# Mutational analysis of a minibinder against a Flavobacteriales START-like protein

The target is a START-like domain-containing protein from Flavobacteriales, possibly a single domain of it: MAKTKVHFEYPMHCQSEILYEYLASAEGLAEWFAEEVVEKGDDFYFSWNGGEPEKATMIRYKPESFVRYRWEVDEGTKNFFEMTIVIDEITNDLSLNITDFADEGDEEEVKQYWDNLIENLQIKLGAA

The starting design is a helical minibinder of 74 residues: SRRELARQLLAVARGSRGVSRRELIRRLRERYRAFEPAQGYFDMVHFQLYRRVYRWAERLPPEELIAFVARLAR

The two are predicted to dock like this:
Amino acid sequence: MAKTKVHFEYPMHCQSEILYEYLASAEGLAEWFAEEVVEKGDDFYFSWNGGEPEKATMIRYKPESFVRYRWEVDEGTKNFFEMTIVIDEITNDLSLNITDFADEGDEEEVKQYWDNLIENLQIKLGAA
Amino acid sequence: SRRELARQLLAVARGSRGVSRRELIRRLRERYRAFEPAQGYFDMVHFQLYRRVYRWAERLPPEELIAFVARLAR
């Protein structure tokens, strides 16, 4: 099926070092991305509602900069999702850029999904 | 509810033996879309479930997909 690469940008009010931990560790991801996360090497197992885990592999990363994951179901394809920390050169504002691959016709739902996830992340970072 | 959606998607998978993978995908999306308006708002848990089923429907043989979705419907 055809996939569309999508990009979303979210303002973040935190330090990049702290944000990176929420993107790249099982403990951090479990605060906002999934209910349970188990990390085995570069493999991450995500669970919701006590259900069957879904595996993703961290296929590229640069500390305090970005992480790229590929779902097991996407192995052998070019599809991934990526979370990139960007600092504005002039204002020093920090943002989180999301790259994902949406099925054609589901782009709005994928955006709404990420809007909800990032809202959860922002709440967790504000409480920290 | 998540369980209700999973059961409806399971019914689609069971009723789609012998159709093309493209047609199965179309039916799954149609069922999700009909379920989502009935809720009256965007439910990220429902979308996440649908997206998992959709993605595995692109790769799994029919009987393996049915087994997978059946586990989600429990």

The site combines nonpolar surface with many acidic side chains. A target helix presents Val110, Tyr113 and Leu117, while target Trp48, Trp71 and Val73 offer further packing. The target's acidic residues include Glu54, Asp74, Asp100, Asp103, Asp106 and Glu109. The binder meets this surface mainly with helix 3, supported by helix 2.

All structures and outcomes reported here are computed predictions, plausible but untested by experiment. Each mutant is made from and compared with the working design, the best design up to that point.

## 1. Arg22Glu and Phe47Ala

The mutant combining Arg22Glu and Phe47Ala is predicted to bind much worse than the starting design. Binder Arg22 originally rests against target Met1, and binder Phe47 against target Glu109, Val110 and Tyr113. The mutant cannot be placed reliably on the target. Losing the aromatic ring may leave a gap, although the charge reversal could also contribute.

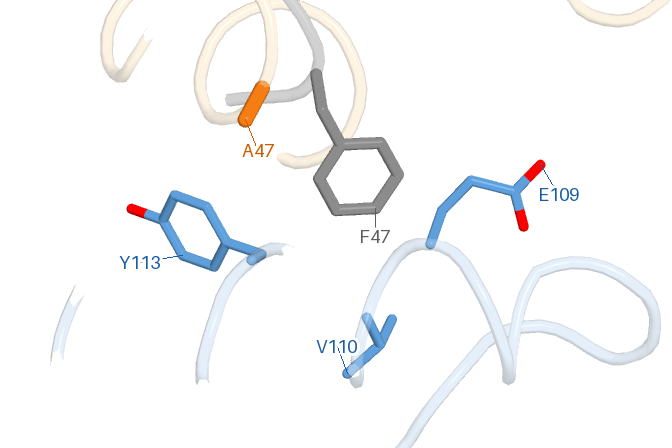
Phe47Ala is overlaid on the earlier pose near target Glu109, Val110 and Tyr113, with the old side chain gray, the new one orange and target residues blue. Dashes in these pictures mark polar contacts in a single prediction; only those that persist from model to model count as bonds in the text.

## 2. Arg33Lys and Arg51Trp

With Arg33Lys and Arg51Trp, predicted affinity falls sharply. In the working design, binder Arg33 forms salt bridges with target Asp106 and Glu109, while binder Arg51 pairs with target Asp100. Both also hydrogen-bond to the target backbone. No dependable binding mode emerges for the mutant. Lysine has less reach and tryptophan trades charge for bulk, so either could disturb these pairings.

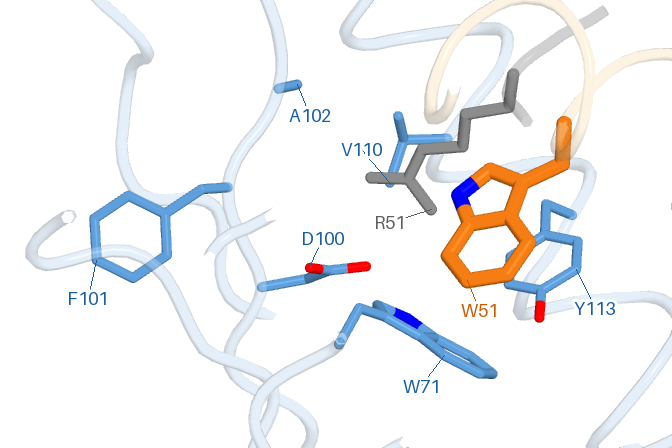
Arg51Trp is shown with target residues including Asp100, Phe101 and Val110.

## 3. Phe47Leu and Tyr54Phe

Phe47Leu and Tyr54Phe together are predicted to impair binding severely. Binder Leu47 touches target Gln112 and Tyr113 but gives up the ring's contacts with target Glu109 and Val110. Binder Phe54 only grazes target Asp103, against which the tyrosine rests. Both mutations are conservative, which suggests that exact fit matters at one or both positions.

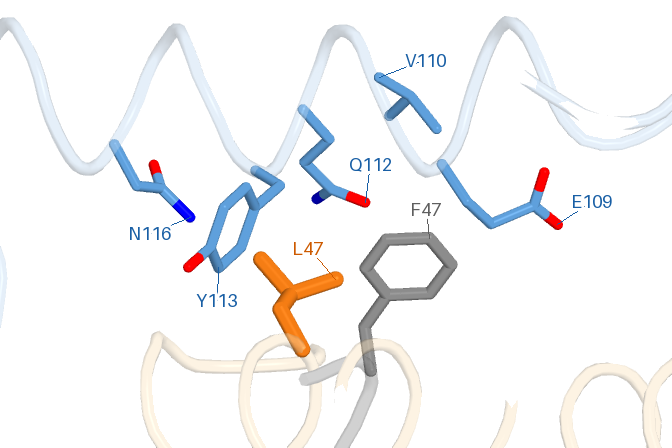
Phe47Leu is shown beside target Glu109, Val110, Gln112 and Tyr113.

## 4. Tyr50Lys

Tyr50Lys leaves predicted affinity essentially unchanged. Binder Tyr50 hydrogen-bonds to target Asp106, whereas the lysine forms salt bridges with target Asp106 and Glu109. The cost of desolvating these charges may offset their attraction, as may losses elsewhere, such as the contact of binder Tyr54 with target Asp103. The starting design remains the working design.

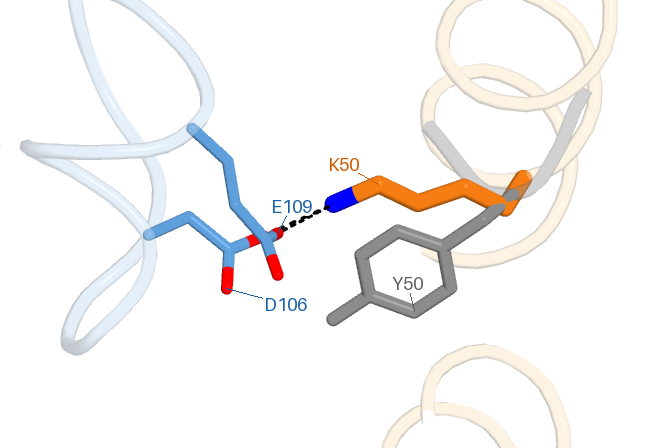
Tyr50Lys is shown with target Asp106 and Glu109.

## 5. Gln48Tyr and Trp56Met

The mutant carrying Gln48Tyr and Trp56Met is expected to be a much weaker binder. Binder Tyr48 keeps the glutamine's contacts with target Trp48 and Tyr113 and adds target Glu54 and Trp71. Binder Met56 still touches target Val73, but lacks the tryptophan's contact with target Glu72 and its hydrogen bond to target Glu54. Binder Arg52 and Phe68 also lose contacts with target Glu52. The larger tyrosine may displace its neighbours, but this mutant cannot separate the two mutations.

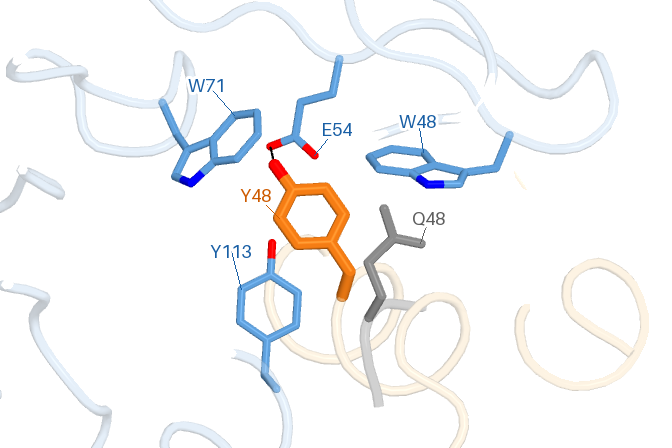
Gln48Tyr is shown among target Trp48, Glu54, Trp71 and Tyr113.

## 6. Val45Ala

Val45Ala is predicted to improve binding. This helix 3 position makes little direct contact: valine brushes target Asn49, and alanine brushes target Trp48. Elsewhere, binder Arg2 gains contact with target Trp48, and target Glu54 hydrogen-bonds to binder Gln48 instead of binder Trp56. The smaller side chain may let the surrounding residues settle more favorably. This mutant becomes the working design.

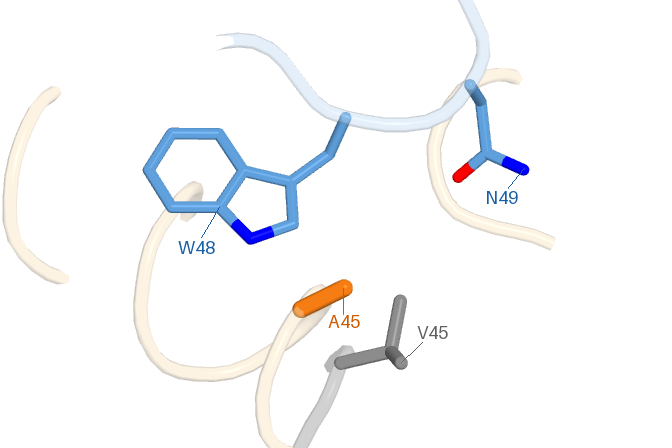
Val45Ala is shown near target Trp48 and Asn49.

## 7. Arg52Lys and Arg55Trp

When Arg52Lys is paired with Arg55Trp, predicted affinity falls steeply. In the working design, binder Arg52 lies against target Glu54. Binder Arg55 forms salt bridges with target Asp74 and Asp103 and hydrogen-bonds to the backbone of target Phe101. The mutant's placement is uncertain. Tryptophan's inability to form those salt bridges is a plausible cause, though the shorter lysine may share the responsibility.

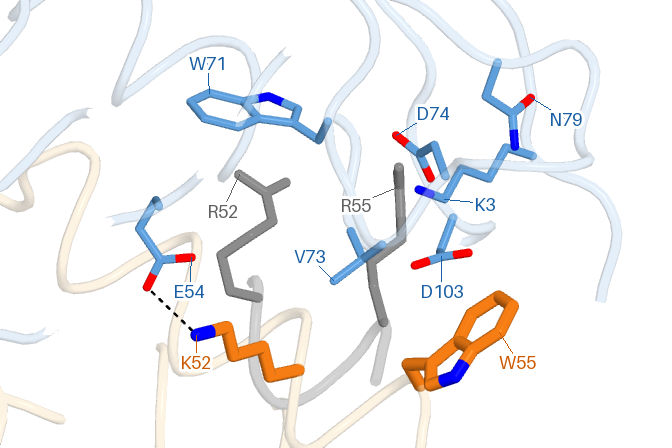
Arg55Trp and Arg52Lys are shown with target residues including Glu54, Val73, Asp74 and Asp103.

## 8. Gln48Lys and Arg71His

The Gln48Lys and Arg71His mutant is predicted to bind far worse. At binder position 48, a hydrogen bond to target Glu54 becomes a salt bridge. At binder position 71, in helix 4, a salt bridge to target Glu52 becomes a hydrogen bond. Binder Arg2 also leaves target Trp48. These modest exchanges do not explain so large an effect.

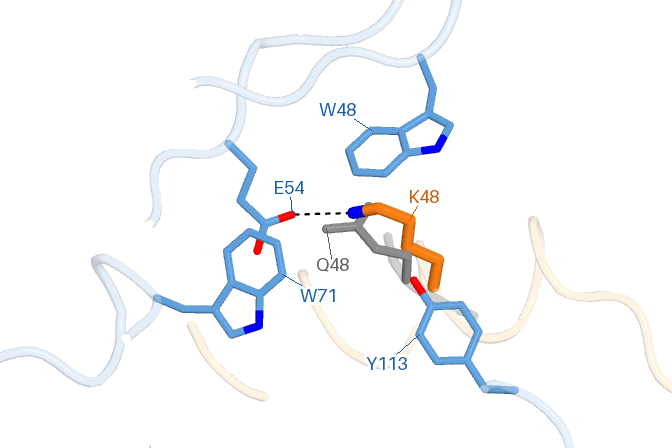
Gln48Lys is shown with target Trp48, Glu54, Trp71 and Tyr113.

## 9. Arg52Tyr

Arg52Tyr is predicted to impair binding greatly. Binder Arg52 lies against target Glu54, and with tyrosine in its place no well-defined complex is obtained. This single mutation shows that the position is sensitive. A flexible, positive side chain probably suits the acidic neighbour better than a rigid, neutral ring.

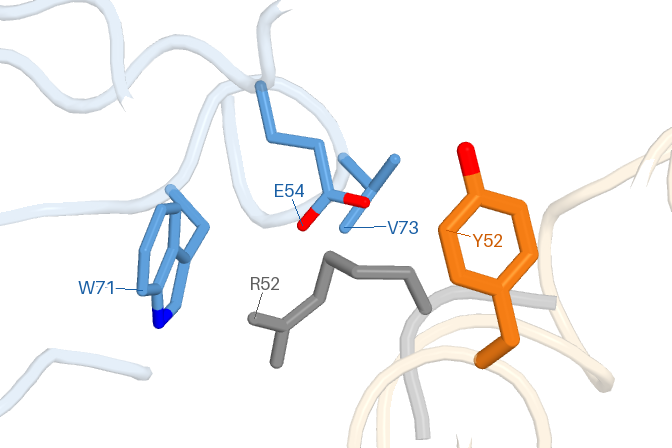
Arg52Tyr is shown beside target Glu54, Trp71 and Val73.

## 10. Arg59Asp

The Arg59Asp mutant is expected to be a far weaker binder. Binder Arg59, at the end of helix 3, hydrogen-bonds to the backbone of target Val73 and Glu75. The mutant has no reliable docking position. Aspartate is short and cannot donate these bonds, and its charge is probably repelled by this acidic stretch of the target.

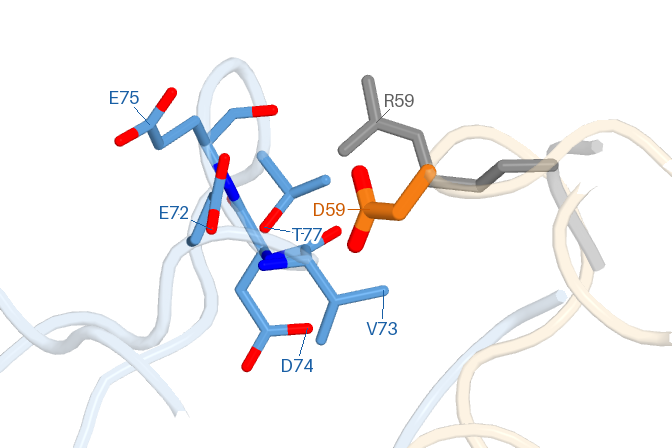
Arg59Asp is overlaid on the earlier pose near target Glu72, Val73, Asp74 and Glu75.

## 11. Met44Asp and Arg51Glu

With Met44Asp and Arg51Glu, predicted affinity falls by a wide margin. Binder Met44 covers target Tyr113, Asn116 and Leu117, while binder Arg51 engages target Asp100 and the backbone of target Phe101. The mutant's contacts cannot be assigned with confidence. Both changes look chemically unfavorable: one puts a charge on a largely nonpolar patch, and the other sets acid against acid.

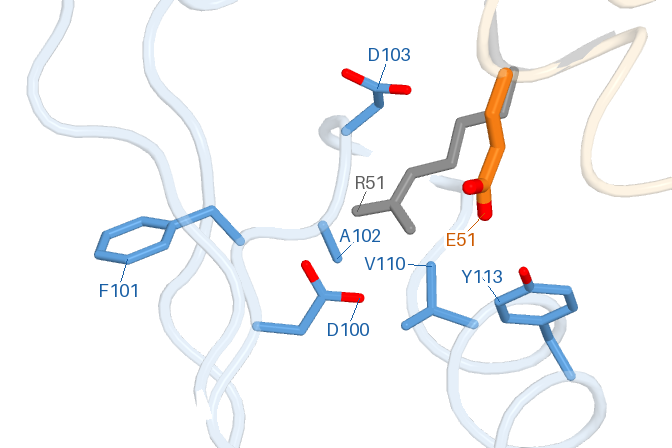
Arg51Glu is overlaid on the earlier pose with target residues including Asp100, Phe101 and Asp103.

## 12. Met44Ile and Glu58Trp

Combining Met44Ile with Glu58Trp gives a mutant predicted to bind much worse. Binder Ile44 retains target Leu117 but loses target Tyr113 and Asn116. Binder Trp58 touches target Met1 and hydrogen-bonds to target Asp103, but forfeits the glutamate's salt bridge with target Lys3. The binder shifts, and its Arg2, Arg22 and Arg29 each lose contacts. Either new shape could be unseating helix 3.

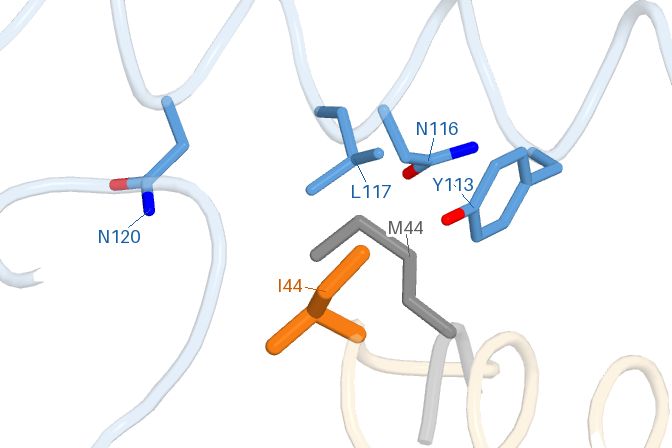
Met44Ile is shown with target Tyr113, Asn116, Leu117 and Asn120.

## 13. Arg55Ser and Glu58Arg

Arg55Ser and Glu58Arg are jointly predicted to impair binding heavily. Binder Ser55 touches only target Val73, losing the arginine's salt bridges and backbone hydrogen bond. Binder Arg58 pairs with target Asp103, replacing the glutamate's pairing with target Lys3. An arginine one helical turn away apparently does not substitute for binder Arg55, and it may carry a cost of its own.

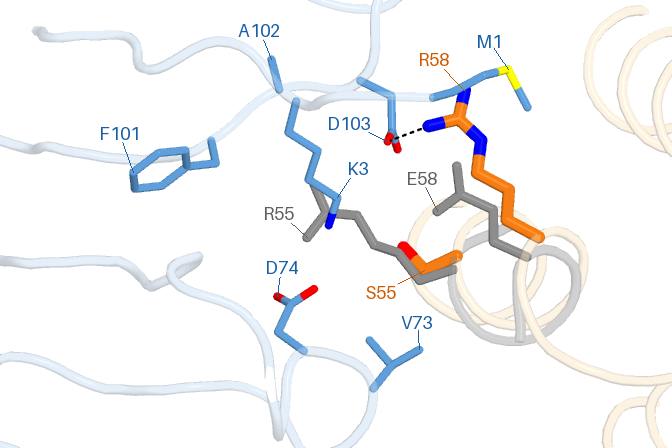
Arg55Ser and Glu58Arg are shown with target residues including Lys3, Val73, Asp74 and Asp103.

## 14. Phe47Lys and Arg52Glu

The mutant with Phe47Lys and Arg52Glu is expected to be a much weaker binder. It adopts no clear position on the target. A charged chain replaces the binder ring that lies against target Val110 and Tyr113, and an acid replaces the binder arginine beside target Glu54. Lost packing and charge repulsion are both reasonable explanations.

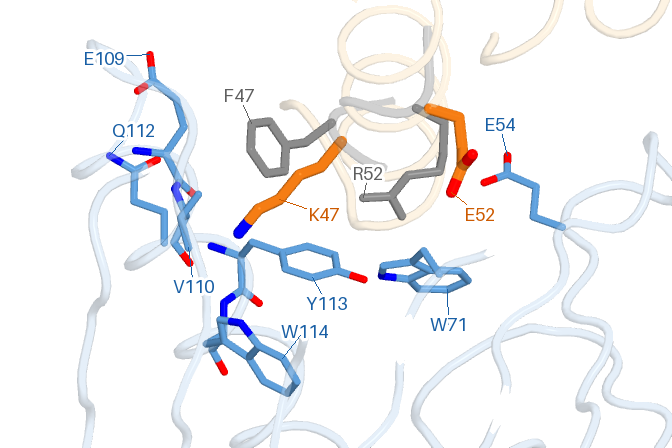
Phe47Lys and Arg52Glu are overlaid on the earlier pose near target Glu54, Glu109, Val110 and Tyr113.

## 15. Arg55Glu

With Arg55Glu, predicted affinity falls drastically. Binder Glu55 stays against target Val73 and forms a salt bridge with target Lys3, but binder Glu58 loses its own bridge to that lysine. The arginine's bonds to target Asp74, Asp103 and Phe101 disappear, and the new negative charge sits close to target Asp103. The target's aspartates therefore seem to outweigh its lysine in setting the preferred charge here.

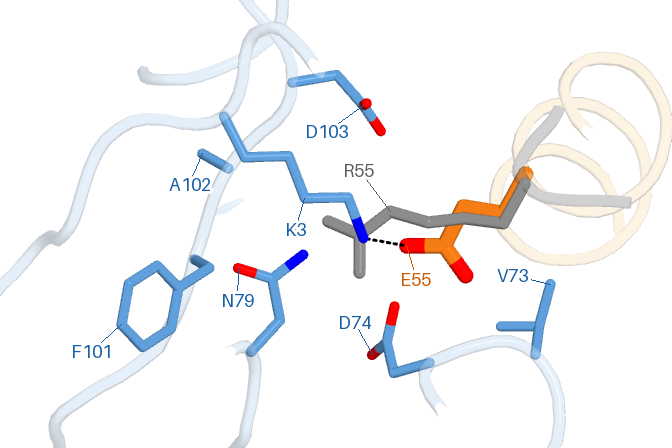
Arg55Glu is shown among target Lys3, Val73, Asp74, Phe101 and Asp103.

## 16. Met44Pro and Pro62Ile

The mutant carrying Met44Pro and Pro62Ile is expected to be a stronger binder. Binder Pro44 keeps the methionine's contacts with target Tyr113, Asn116 and Leu117. Nearby, binder Phe42 reaches target Asn116, and binder Gln48 gains contact with target Trp71 and a hydrogen bond to target Tyr113. Binder position 62, in helix 4, has no persistent target contact before or after.

Proline is often well accommodated at the start of a helix and may stiffen this end of helix 3, but its effect cannot be separated from that of Pro62Ile. Both mutations join Val45Ala in the working design.

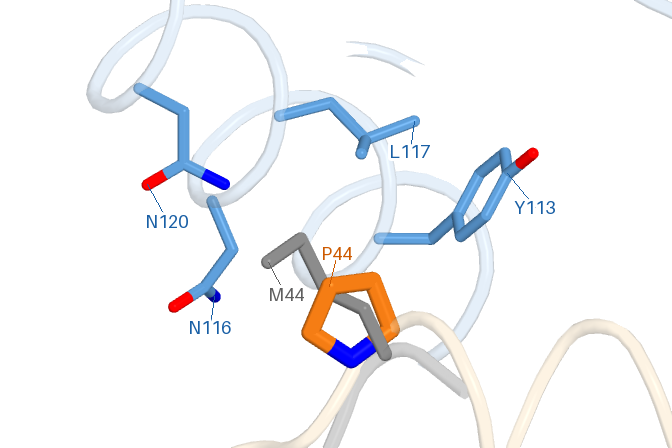
Met44Pro is shown with target Tyr113, Asn116, Leu117 and Asn120.

## 17. Arg55Tyr and Trp56Leu

Arg55Tyr with Trp56Leu is predicted to impair binding severely. Binder Tyr55 touches target Val73 and hydrogen-bonds to its backbone, but cannot replace the salt bridges to target Asp74 and Asp103. Binder Leu56 does not maintain the tryptophan's contacts with target Glu72 and Val73. The result agrees with the other replacements of binder Arg55, although lost packing may add to the effect.

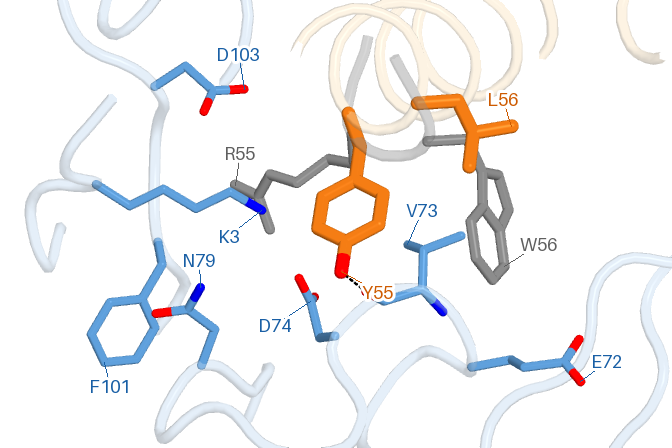
Arg55Tyr and Trp56Leu are shown with target residues including Glu72, Val73, Asp74 and Asp103.

## 18. Ile25Leu and Pro37Ala

With Ile25Leu and Pro37Ala, predicted affinity rises. Both positions lie in binder helix 2, and neither touches the target consistently before or after. The contacts do not explain the gain: binder Phe42 and Gln48 lose some interactions, and binder Glu36 approaches the like-charged target Glu109. Leucine and alanine both favor helices, so a more stable helix 2 is one possibility. Both mutations are carried forward.

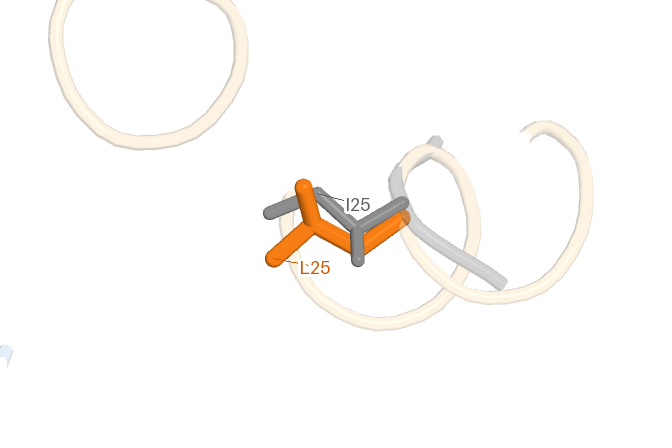
Ile25Leu is shown, with no target residue near enough to be drawn.

## 19. Trp56Met

The Trp56Met mutant is predicted to bind about as well as the working design, which is retained. Binder Met56 keeps contact with target Val73 and loses target Glu72, suggesting that a long nonpolar side chain can stand in for the ring. This points to Gln48Tyr as the likelier cause of the loss in mutant 5, although the surrounding sequence differs between the two comparisons.

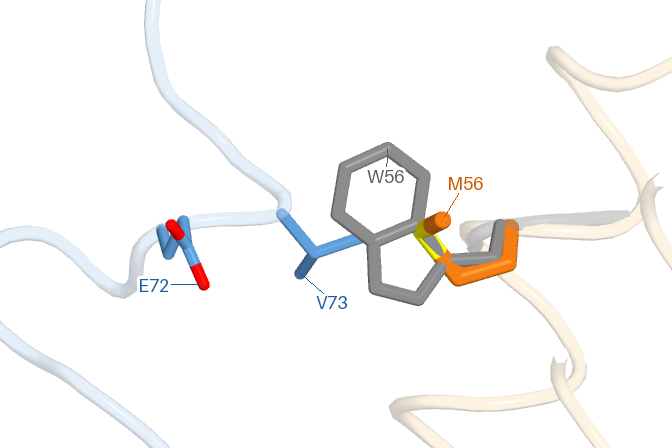
Trp56Met is shown beside target Glu72 and Val73.

## Final design

The best design overall is mutant 18, which carries Ile25Leu, Pro37Ala, Met44Pro, Val45Ala and Pro62Ile. It is predicted to bind far better than the starting design, and its interface is modelled with confidence.

Final sequence: SRRELARQLLAVARGSRGVSRRELLRRLRERYRAFEAAQGYFDPAHFQLYRRVYRWAERLPIEELIAFVARLAR

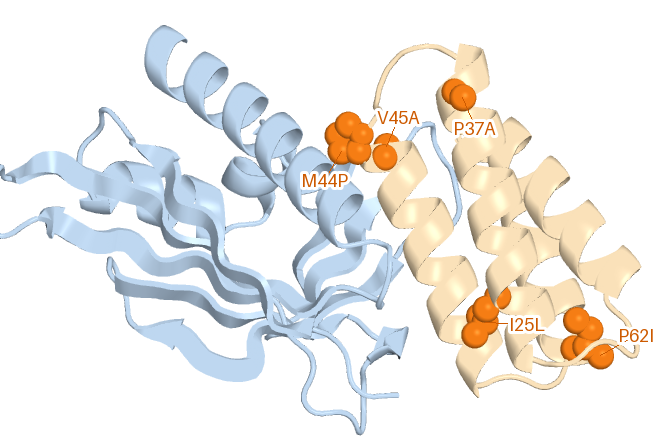
The final complex is shown with the target pale blue, the binder pale orange and the side chains that differ from the start as orange spheres.

## What the target wants from a binder

The predictions favor a helix that presents long, positive side chains to the target's acids and exposed backbone. Single mutations give the clearest support for binder Arg52 beside target Glu54, binder Arg55 between target Asp74 and Asp103, and binder Arg59 at the backbone of target Val73 and Glu75. Binder Arg51 pairs with target Asp100, and binder Arg29 and Arg33 with target Asp106, though none of these is tested alone.

Against the target helix bearing Tyr113, the favored arrangement has phenylalanines at binder positions 42 and 47 and proline at 44, where methionine makes similar contacts. Near target Trp48, the predictions favor a small alanine at binder position 45 and retaining glutamine at 48. Binder Tyr54 and Glu58 are also best retained, on the evidence of paired mutations. There is more latitude at binder position 50, which accepts tyrosine or lysine, and at 56, which accepts tryptophan or methionine. Helix-favoring residues away from the interface may help as well.

The predictions disfavor acidic or aromatic replacements for the helix 3 arginines, and designs that shrink binder Phe47 or put charge at binder position 44 or 47. A new salt bridge or a larger side chain does not by itself raise predicted affinity, so the safer course is to preserve the arginines and the central packing while adjusting the residues around them.